# Substitutions in an antibody Fv against BtrV

The target was the bacterial putative anti-sigma factor antagonist BtrV: MTEGLKLTVDRRSGLAVLYTDGYINNQGGEEIARAAYELIDQGYTRLLLNLHGTKIINSIGISILIEIIERMLQIDGRLGFCALTPTIEKTFHIMGLAQYAGIFPDETAAIAALAPGP

The starting Fv, with its heavy chain (HC) and light chain (LC) each numbered sequentially: VH: EVQLVQSGAEVKKPGESLKISCKGSGYSFTLFAIGWVRQMPGKGLEWMGIIGLIDSDTRYSPSFQGQVTISADKSITTAYLQWSSLKASDTAMYYCARGLNLRIPSFGGLWGQGTLVTVSS VL: DIVMTQTPLSSPVTLGQPASISCRSSQSIVEVAGFTLLSWLQQRPGQPPRLLIYEVSERYSGVPDRFSGSGAGTDFTLKISRVEAEDVGVYYCMQASQKPVTFGGGTKVEIK

Modelled complex:
Amino acid sequence: MTEGLKLTVDRRSGLAVLYTDGYINNQGGEEIARAAYELIDQGYTRLLLNLHGTKIINSIGISILIEIIERMLQIDGRLGFCALTPTIEKTFHIMGLAQYAGIFPDETAAIAALAPGP
Amino acid sequence: EVQLVQSGAEVKKPGESLKISCKGSGYSFTLFAIGWVRQMPGKGLEWMGIIGLIDSDTRYSPSFQGQVTISADKSITTAYLQWSSLKASDTAMYYCARGLNLRIPSFGGLWGQGTLVTVSS
Amino acid sequence: DIVMTQTPLSSPVTLGQPASISCRSSQSIVEVAGFTLLSWLQQRPGQPPRLLIYEVSERYSGVPDRFSGSGAGTDFTLKISRVEAEDVGVYYCMQASQKPVTFGGGTKVEIK
Repeated sequence: MTEGLKLTVDRRSGLAVLYTDGYINNQGGEEIARAAYELIDQGYTRLLLNLHGTKIINSIGISILIEIIERMLQIDGRLGFCALTPTIEKTFHIMGLAQYAGIFPDETAAIAALAPGP
Repeated sequence: EVQLVQSGAEVKKPGESLKISCKGSGYSFTLFAIGWVRQMPGKGLEWMGIIGLIDSDTRYSPSFQGQVTISADKSITTAYLQWSSLKASDTAMYYCARGLNLRIPSFGGLWGQGTLVTVSS
Repeated sequence: DIVMTQTPLSSPVTLGQPASISCRSSQSIVEVAGFTLLSWLQQRPGQPPRLLIYEVSERYSGVPDRFSGSGAGTDFTLKISRVEAEDVGVYYCMQASQKPVTFGGGTKVEIK
């Protein structure tokens, strides 16, 4: 079983939301990557990572998230994050990730920004 | 598969130039950095420097500043290590490794296979 | 530059017995962006280095649980609870928390 990361995927029209619950370390990041790459293979170009259930991310976990961001950029897709703790949000800004992925205060704002237009 | 693939072994004479490469394979990693590590025969690891692939900004270890050039071609996710004039003391194994970025040059689990450079008369 | 001093330089070990490797830094290893970037690498004969432990105590994917890391401040330890034949090689600590990145001098683990 996964050691402290539970992942739930909600597929919507043109957008998939991944809900994380637990530690985004090497193993947790790999679970997220597997799910994200499956969604990309299924044609999703808009992904949202909702980190409401995540309080801790480590350096390998964030390295894997960067890999996902880069894959999304390669396919001209969009990746967003929401429900970040203040600590995780600060880390994302120090790493410069806000330039390449959306950082939103909540899921409603994130979906409004990421959903495909009419 | 995701890997760093380095160029092949080189045998050179003192005074010759050389450019070796490290290419990301199975991914496009413009947001990461690539670091270079030297290992002289029978010796330990020495960090040489790191380059960010987006803007090609580099940081060198003081010991290697002015001794080598680190560069990149971000369109093919390839980093380079270059000498304008090789010395016998440059004989070593050279590794590349993927880092987070220039400010946090932590290396993850992605290392190249190494490039052996032999410089002898 | 932060000097990383490893002891012992060589650790001949009977198969199945524990090994312990110490790494001491000349300055405290502080957090950067919330991370304590102290790692342990393994280099088997003829192979590139590979990551064993990152952030002091986190095992990398695929690393057996007989490897563990600990420490804080200036003193860090890698332990192998039961050495196996495949553990032969040189082990390096590495700090990336303060520039430039520096490595320990290495500890050779071998079966006696």

All structures and binding outcomes here were predicted by computer rather than measured.

## Step 1: HC S106I and LC A33V

HC S106, in CDR-H3, had no consistent target contact. LC A33, in CDR-L1, rested against target I94 and hydrogen-bonded to target T91 through its backbone. With both enlarged, computed binding went down sharply, and the starting Fv remained the parent sequence.

The variant could not be placed reliably on BtrV. A branched side chain may have crowded one of the loops, but this step could not show which.

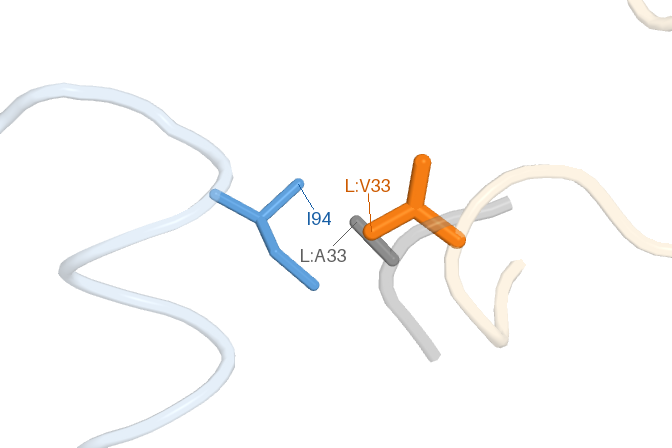
LC A33V beside target I94, with the old side chain in gray, the new in orange and the target in blue. Here and below, any dashes link polar atoms that lie close in one sampled model; a bond that most other predictions lack is treated as absent in the text.

## Step 2: LC L37D/S61G

LC L37 grazed target S59, while LC S61, in CDR-L2, hydrogen-bonded to target E30 and, through its backbone, to target N26. The pair was predicted to be strongly deleterious and was dropped.

No dependable complex emerged. Glycine removed a hydrogen-bonding hydroxyl, and aspartate may have put a charge in a sheltered spot.

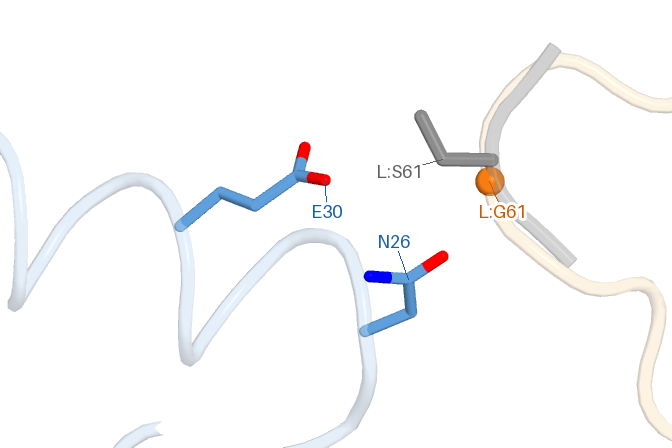
LC S61G near target N26 and E30, with the variant overlaid on the parent's pose.

## Step 3: HC S106I and LC A33V/V56I

The substitutions from step 1 returned, joined by one at LC V56, a CDR-L2 residue without a regular target partner. This variant ranked far below the parent sequence.

Its binding geometry was again uncertain. An extra methyl group at LC 56 evidently did not rescue the other two substitutions.

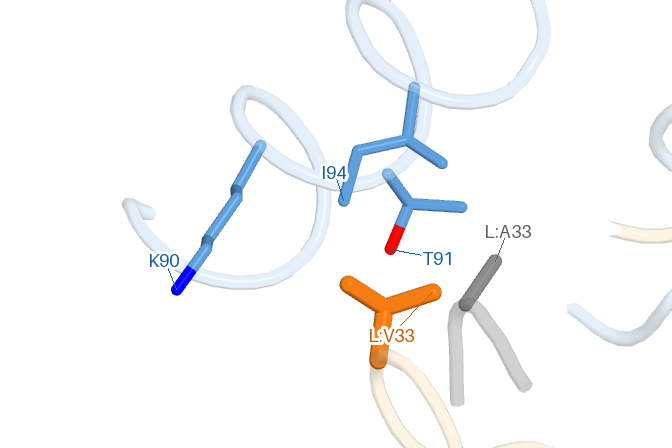
LC A33V with target K90, T91 and I94.

## Step 4: HC T30S and LC F35V

HC T30, in CDR-H1, held target E70 with side-chain and backbone hydrogen bonds. LC F35, in CDR-L1, lay across target N58, S59, I62 and T91. Shrinking both was predicted to diminish binding greatly, so neither change was kept.

There was no trustworthy structure to inspect. Serine retains threonine's hydroxyl, whereas valine cannot cover the same surface as a phenyl ring, making LC F35V the likelier culprit.

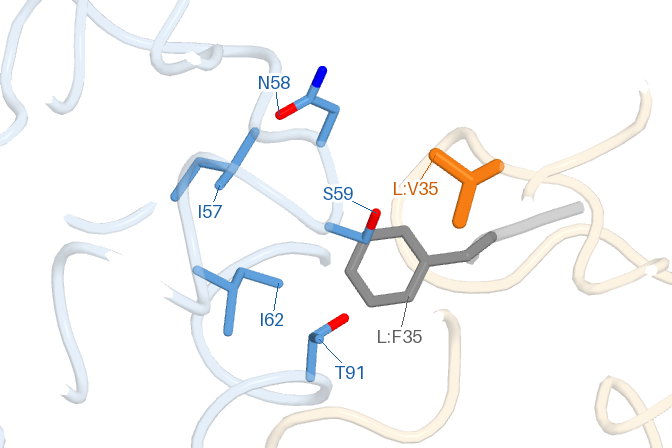
LC F35V among target N58, S59, I62 and T91.

## Step 5: HC F32Y and LC E55H

HC F32 sat against S63, I66 and E67 on a target helix. LC E55 touched target N58 and hydrogen-bonded to both the backbone and side chain of target S59. The variant scored far below the parent sequence.

Its position on BtrV was unresolved. Histidine probably could not reproduce the carboxylate's paired hydrogen bonds, and the tyrosine hydroxyl may also have fitted poorly.

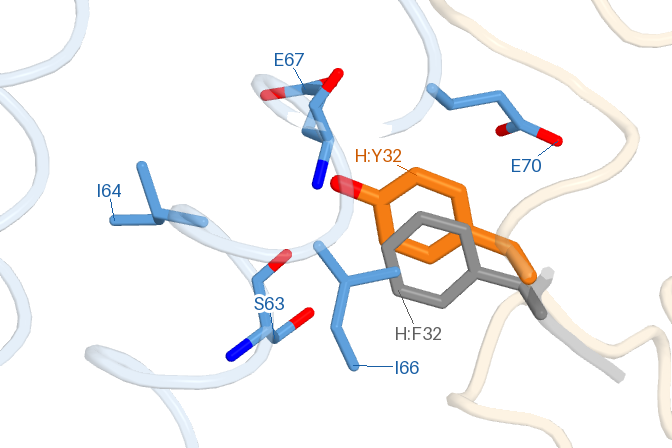
HC F32Y near target S63, I66, E67 and E70, with the variant overlaid on the parent's pose.

## Step 6: HC F32L and LC E58D

Here the HC F32 ring on that helix became leucine, and LC E58, which leaned on and hydrogen-bonded to target Y23, was shortened. Computed binding went down, leaving the parent sequence in place.

HC L32 touched target E67 and E70 but no longer S63 or I66, and LC D58 bonded to target N58 instead of Y23. Hydrogen bonds from LC A33 and LC Y54 also disappeared, suggesting that the smaller side chains let the interface shift.

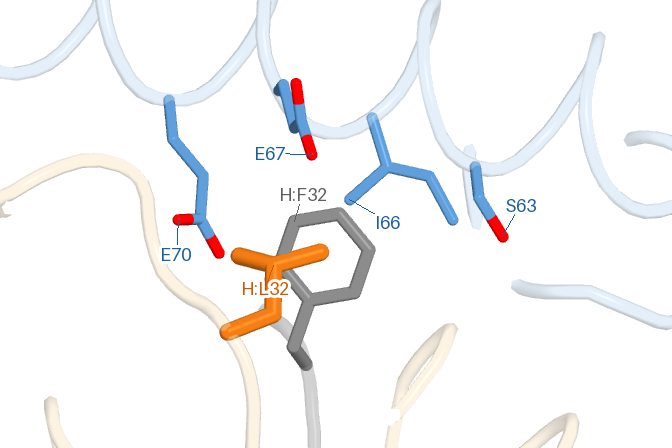
HC F32L against target S63, I66, E67 and E70.

## Step 7: HC S106I/G108D and LC Y60F

In CDR-H3, HC S106 lacked a stable partner and HC G108 only brushed target I60. LC Y60 rested on target N26 and I60. The combination was predicted to be beneficial and became the parent sequence.

HC D108 now met target S63 and hydrogen-bonded to it, LC F60 kept both of the tyrosine's contacts, and HC I106 just reached target S59. The added hydrogen bond was a plausible source of the gain, though it was not isolated. That HC S106I was tolerated here cast suspicion on LC A33V in steps 1 and 3.

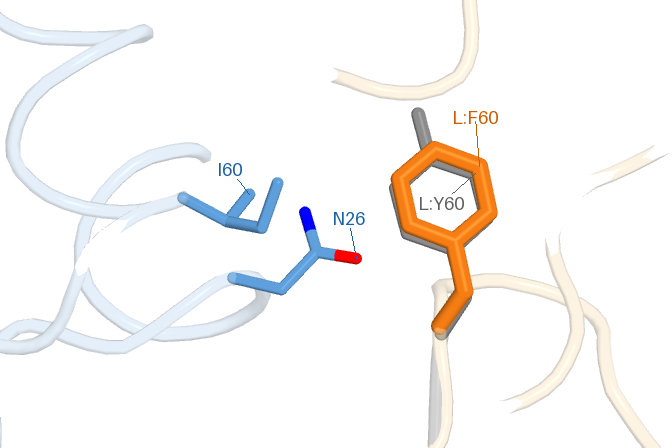
LC Y60F beside target N26 and I60.

## Step 8: HC F32H/R98V and LC A33V

In the new parent, HC F32 contacted target I66 and E67, HC R98 formed a salt bridge with that same E67, and LC A33 lightly touched target T91, I94 and M95. The triple substitution ranked lower and was discarded.

HC H32 kept the ring contacts and added hydrogen bonds to target S63, and LC V33 met target I94, but HC V98 had no lasting contact. Losing the salt bridge may have outweighed the additions.

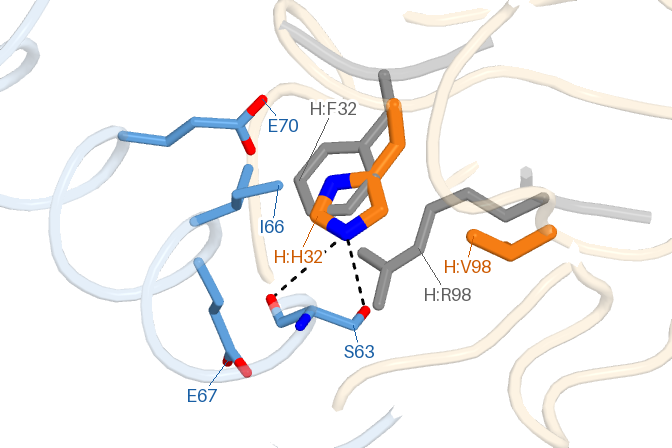
HC F32H/R98V with target S63, I66, E67 and E70.

## Step 9: HC Y27K/T30Y

Both positions lay in CDR-H1, where HC Y27 skimmed target Y37 and E67 and HC T30 made its two hydrogen bonds to target E70. Predicted binding fell steeply, and the parent sequence stayed.

HC K27 found no consistent partner, and HC Y30 bonded to target R71 instead. Neighboring HC L31 lost its contact with target I66 and its backbone bond to target E70, so the bulky tyrosine may have displaced the loop.

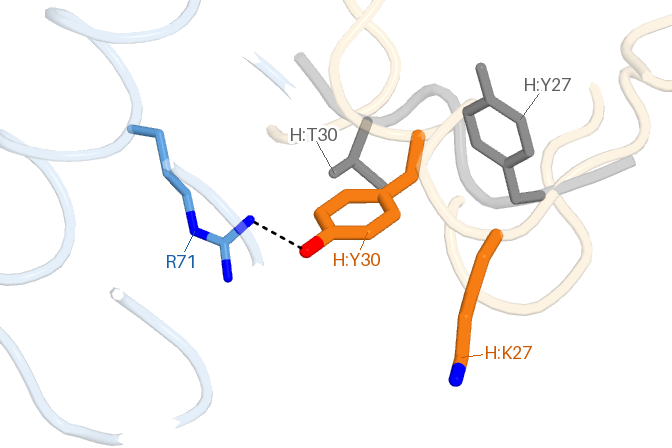
HC Y27K/T30Y near target R71, with the parent overlaid on the new pose.

## Step 10: HC L31K/R98A

HC L31 nestled against target I66, E70 and Y100, with a backbone hydrogen bond to E70. HC R98 supplied the salt bridge to target E67. Replacing both was predicted to be highly deleterious.

Neither new residue engaged BtrV consistently, and HC T30 let go of target E70. HC D108 also ended up near target E67, a pairing of like charges. Besides binding that glutamate, the arginine may have been offsetting repulsion between the two acids.

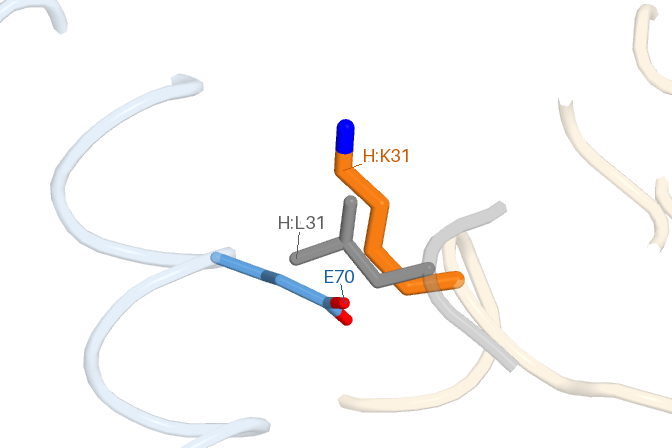
HC L31K near target E70, with the parent overlaid on the new pose.

## Step 11: HC Y27L and LC S61K

HC Y27 made only glancing contact with target Y37 and E67, while LC S61 hydrogen-bonded to target N26 and E30. This pair scored above the parent sequence and was carried forward.

HC L27 settled against target Q74. LC K61 preserved the backbone bond to target N26 and lay alongside target E30, where a positive charge should be welcome. Either substitution could have supplied the gain.

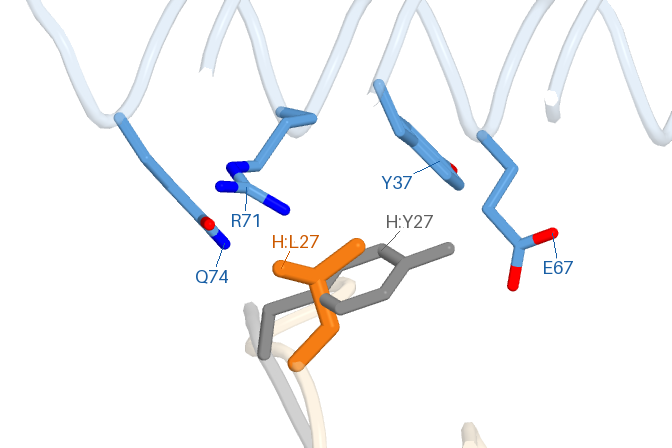
HC Y27L among target Y37, E67, R71 and Q74.

## Step 12: HC L31K/D108I and LC F35T

HC L31 contacted target I66, E70 and Y100, HC D108 bonded to target S63, and LC F35 covered target N58, S59, I62 and T91. The variant ranked far lower and was set aside.

No reliable binding mode was found. Making two hydrophobic contact residues polar while removing a hydrogen-bonding carboxylate probably mismatched several patches at once.

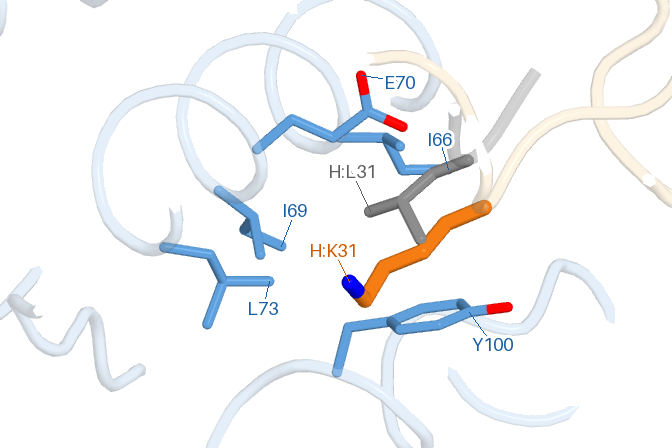
HC L31K with target I66, I69, E70, L73 and Y100.

## Step 13: HC L100F and LC F60L

HC L100, in CDR-H3, touched target S63 and I66, and LC F60 rested on target N26. Swapping their side chains was predicted to diminish binding, so the parent sequence was retained.

LC L60 still reached target N26. HC F100 kept target I66 but not S63, and HC D108 lost its bond to that serine. The larger ring may have disturbed how CDR-H3 sat on the helix.

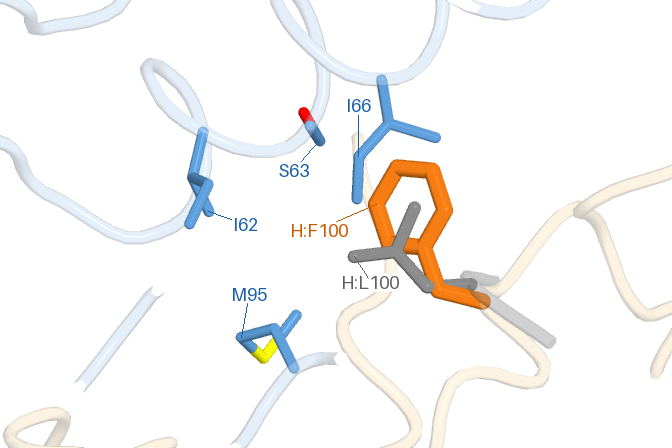
HC L100F beside target I62, S63, I66 and M95.

## Step 14: LC G34D/K99V

Neither LC G34 in CDR-L1 nor LC K99 in CDR-L3 had a persistent contact with BtrV. Computed binding went up, and both substitutions joined the parent sequence.

LC D34 only grazed target T87, and LC V99 remained without a partner. Elsewhere, HC F32 regained target S63 while HC L100 lost target I66. These contacts did not clearly explain the improvement.

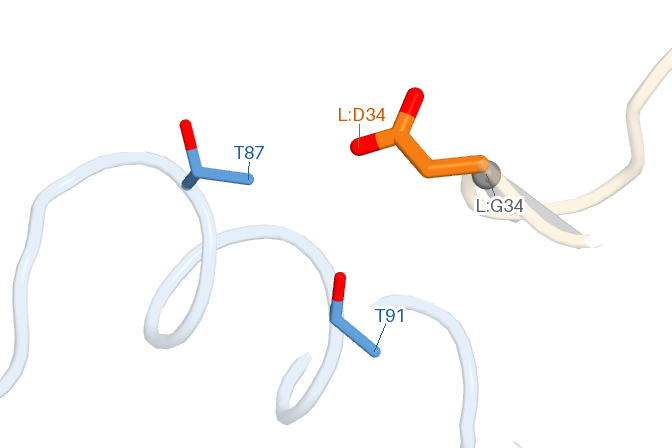
LC G34D near target T87 and T91.

## Step 15: HC L27Y and LC A33V

HC L27, now loosely touching target Y37, E67, R71 and Q74, reverted to tyrosine. LC A33, against target I94 and M95, became valine. The result scored far below the parent sequence.

LC V33 contacted target T91 and I94, but HC Y27 had no regular partner. The hydrogen bonds from HC S28 to target Q74 and from HC T30 to target E70 vanished. Extra bulk at either site may have pushed CDR-H1 out of position.

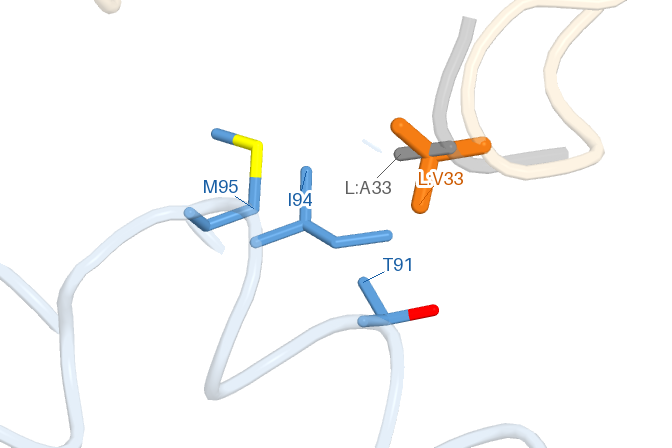
LC A33V against target T91, I94 and M95.

## Step 16: HC L100Q/D108I

HC L100 lay against target S63 and M95, and HC D108 hydrogen-bonded to the same serine. Computed binding dropped heavily, and neither substitution was kept.

HC Q100 retained target S63 but lost M95, while HC I108 merely brushed target I60. Glutamine probably suited the methionine less well, and isoleucine's side chain could not replace the hydrogen bond.

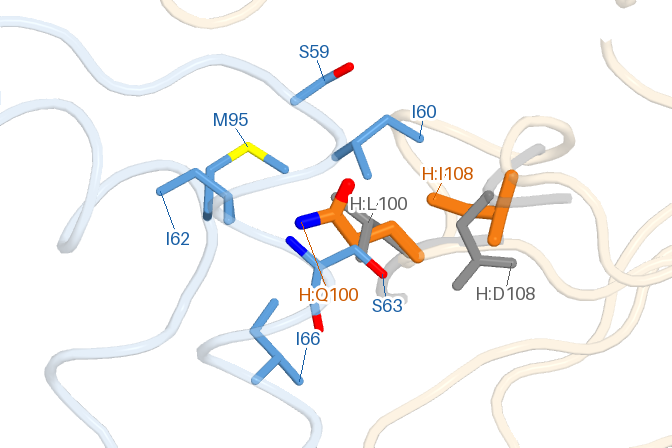
HC L100Q/D108I with target I60, S63, I66 and M95.

## The resulting design and what BtrV favors

The best design came from step 14 and ranked far above the start in predicted binding. It carried HC Y27L/S106I/G108D and LC G34D/Y60F/S61K/K99V, and its interface was modelled with confidence.

Its sequence: VH: EVQLVQSGAEVKKPGESLKISCKGSGLSFTLFAIGWVRQMPGKGLEWMGIIGLIDSDTRYSPSFQGQVTISADKSITTAYLQWSSLKASDTAMYYCARGLNLRIPIFDGLWGQGTLVTVSS VL: DIVMTQTPLSSPVTLGQPASISCRSSQSIVEVADFTLLSWLQQRPGQPPRLLIYEVSERFKGVPDRFSGSGAGTDFTLKISRVEAEDVGVYYCMQASQVPVTFGGGTKVEIK

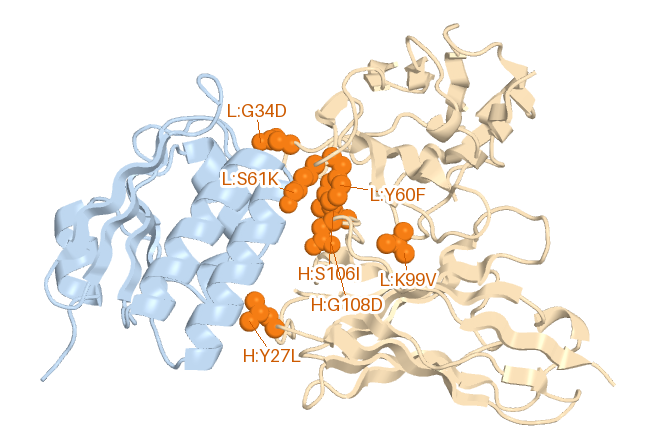
The final complex, with BtrV in pale blue, the Fv in pale orange and side chains that differ from the start as orange spheres.

Because substitutions always came in groups, preferences at single positions are inferences. Along the target helix bearing S63, I66, E67 and E70, the predictions favored hydrophobic packing by HC L31, F32 and L100, flanked by matched polar partners: HC T30 for target E70, HC R98 for target E67 and HC D108 for target S63. At the edge, HC 27 fared better as leucine than as tyrosine.

On the light chain, they favored a small LC A33 against target I94 and M95, and aromatic rings at LC F35, Y54 and F60 around target N26 and N58 to I60. Glutamates at LC 55 and 58 supplied hydrogen bonds to target S59 and Y23, and LC K61 formed a salt bridge with target E30 in the final model.

The predictions disfavored every combination that put valine at LC 33 or lysine at HC 31, replaced the phenylalanine at HC 32 or LC 35, or removed HC R98 or HC D108. The predicted gains came from keeping that core intact while adjusting lightly engaged or peripheral positions.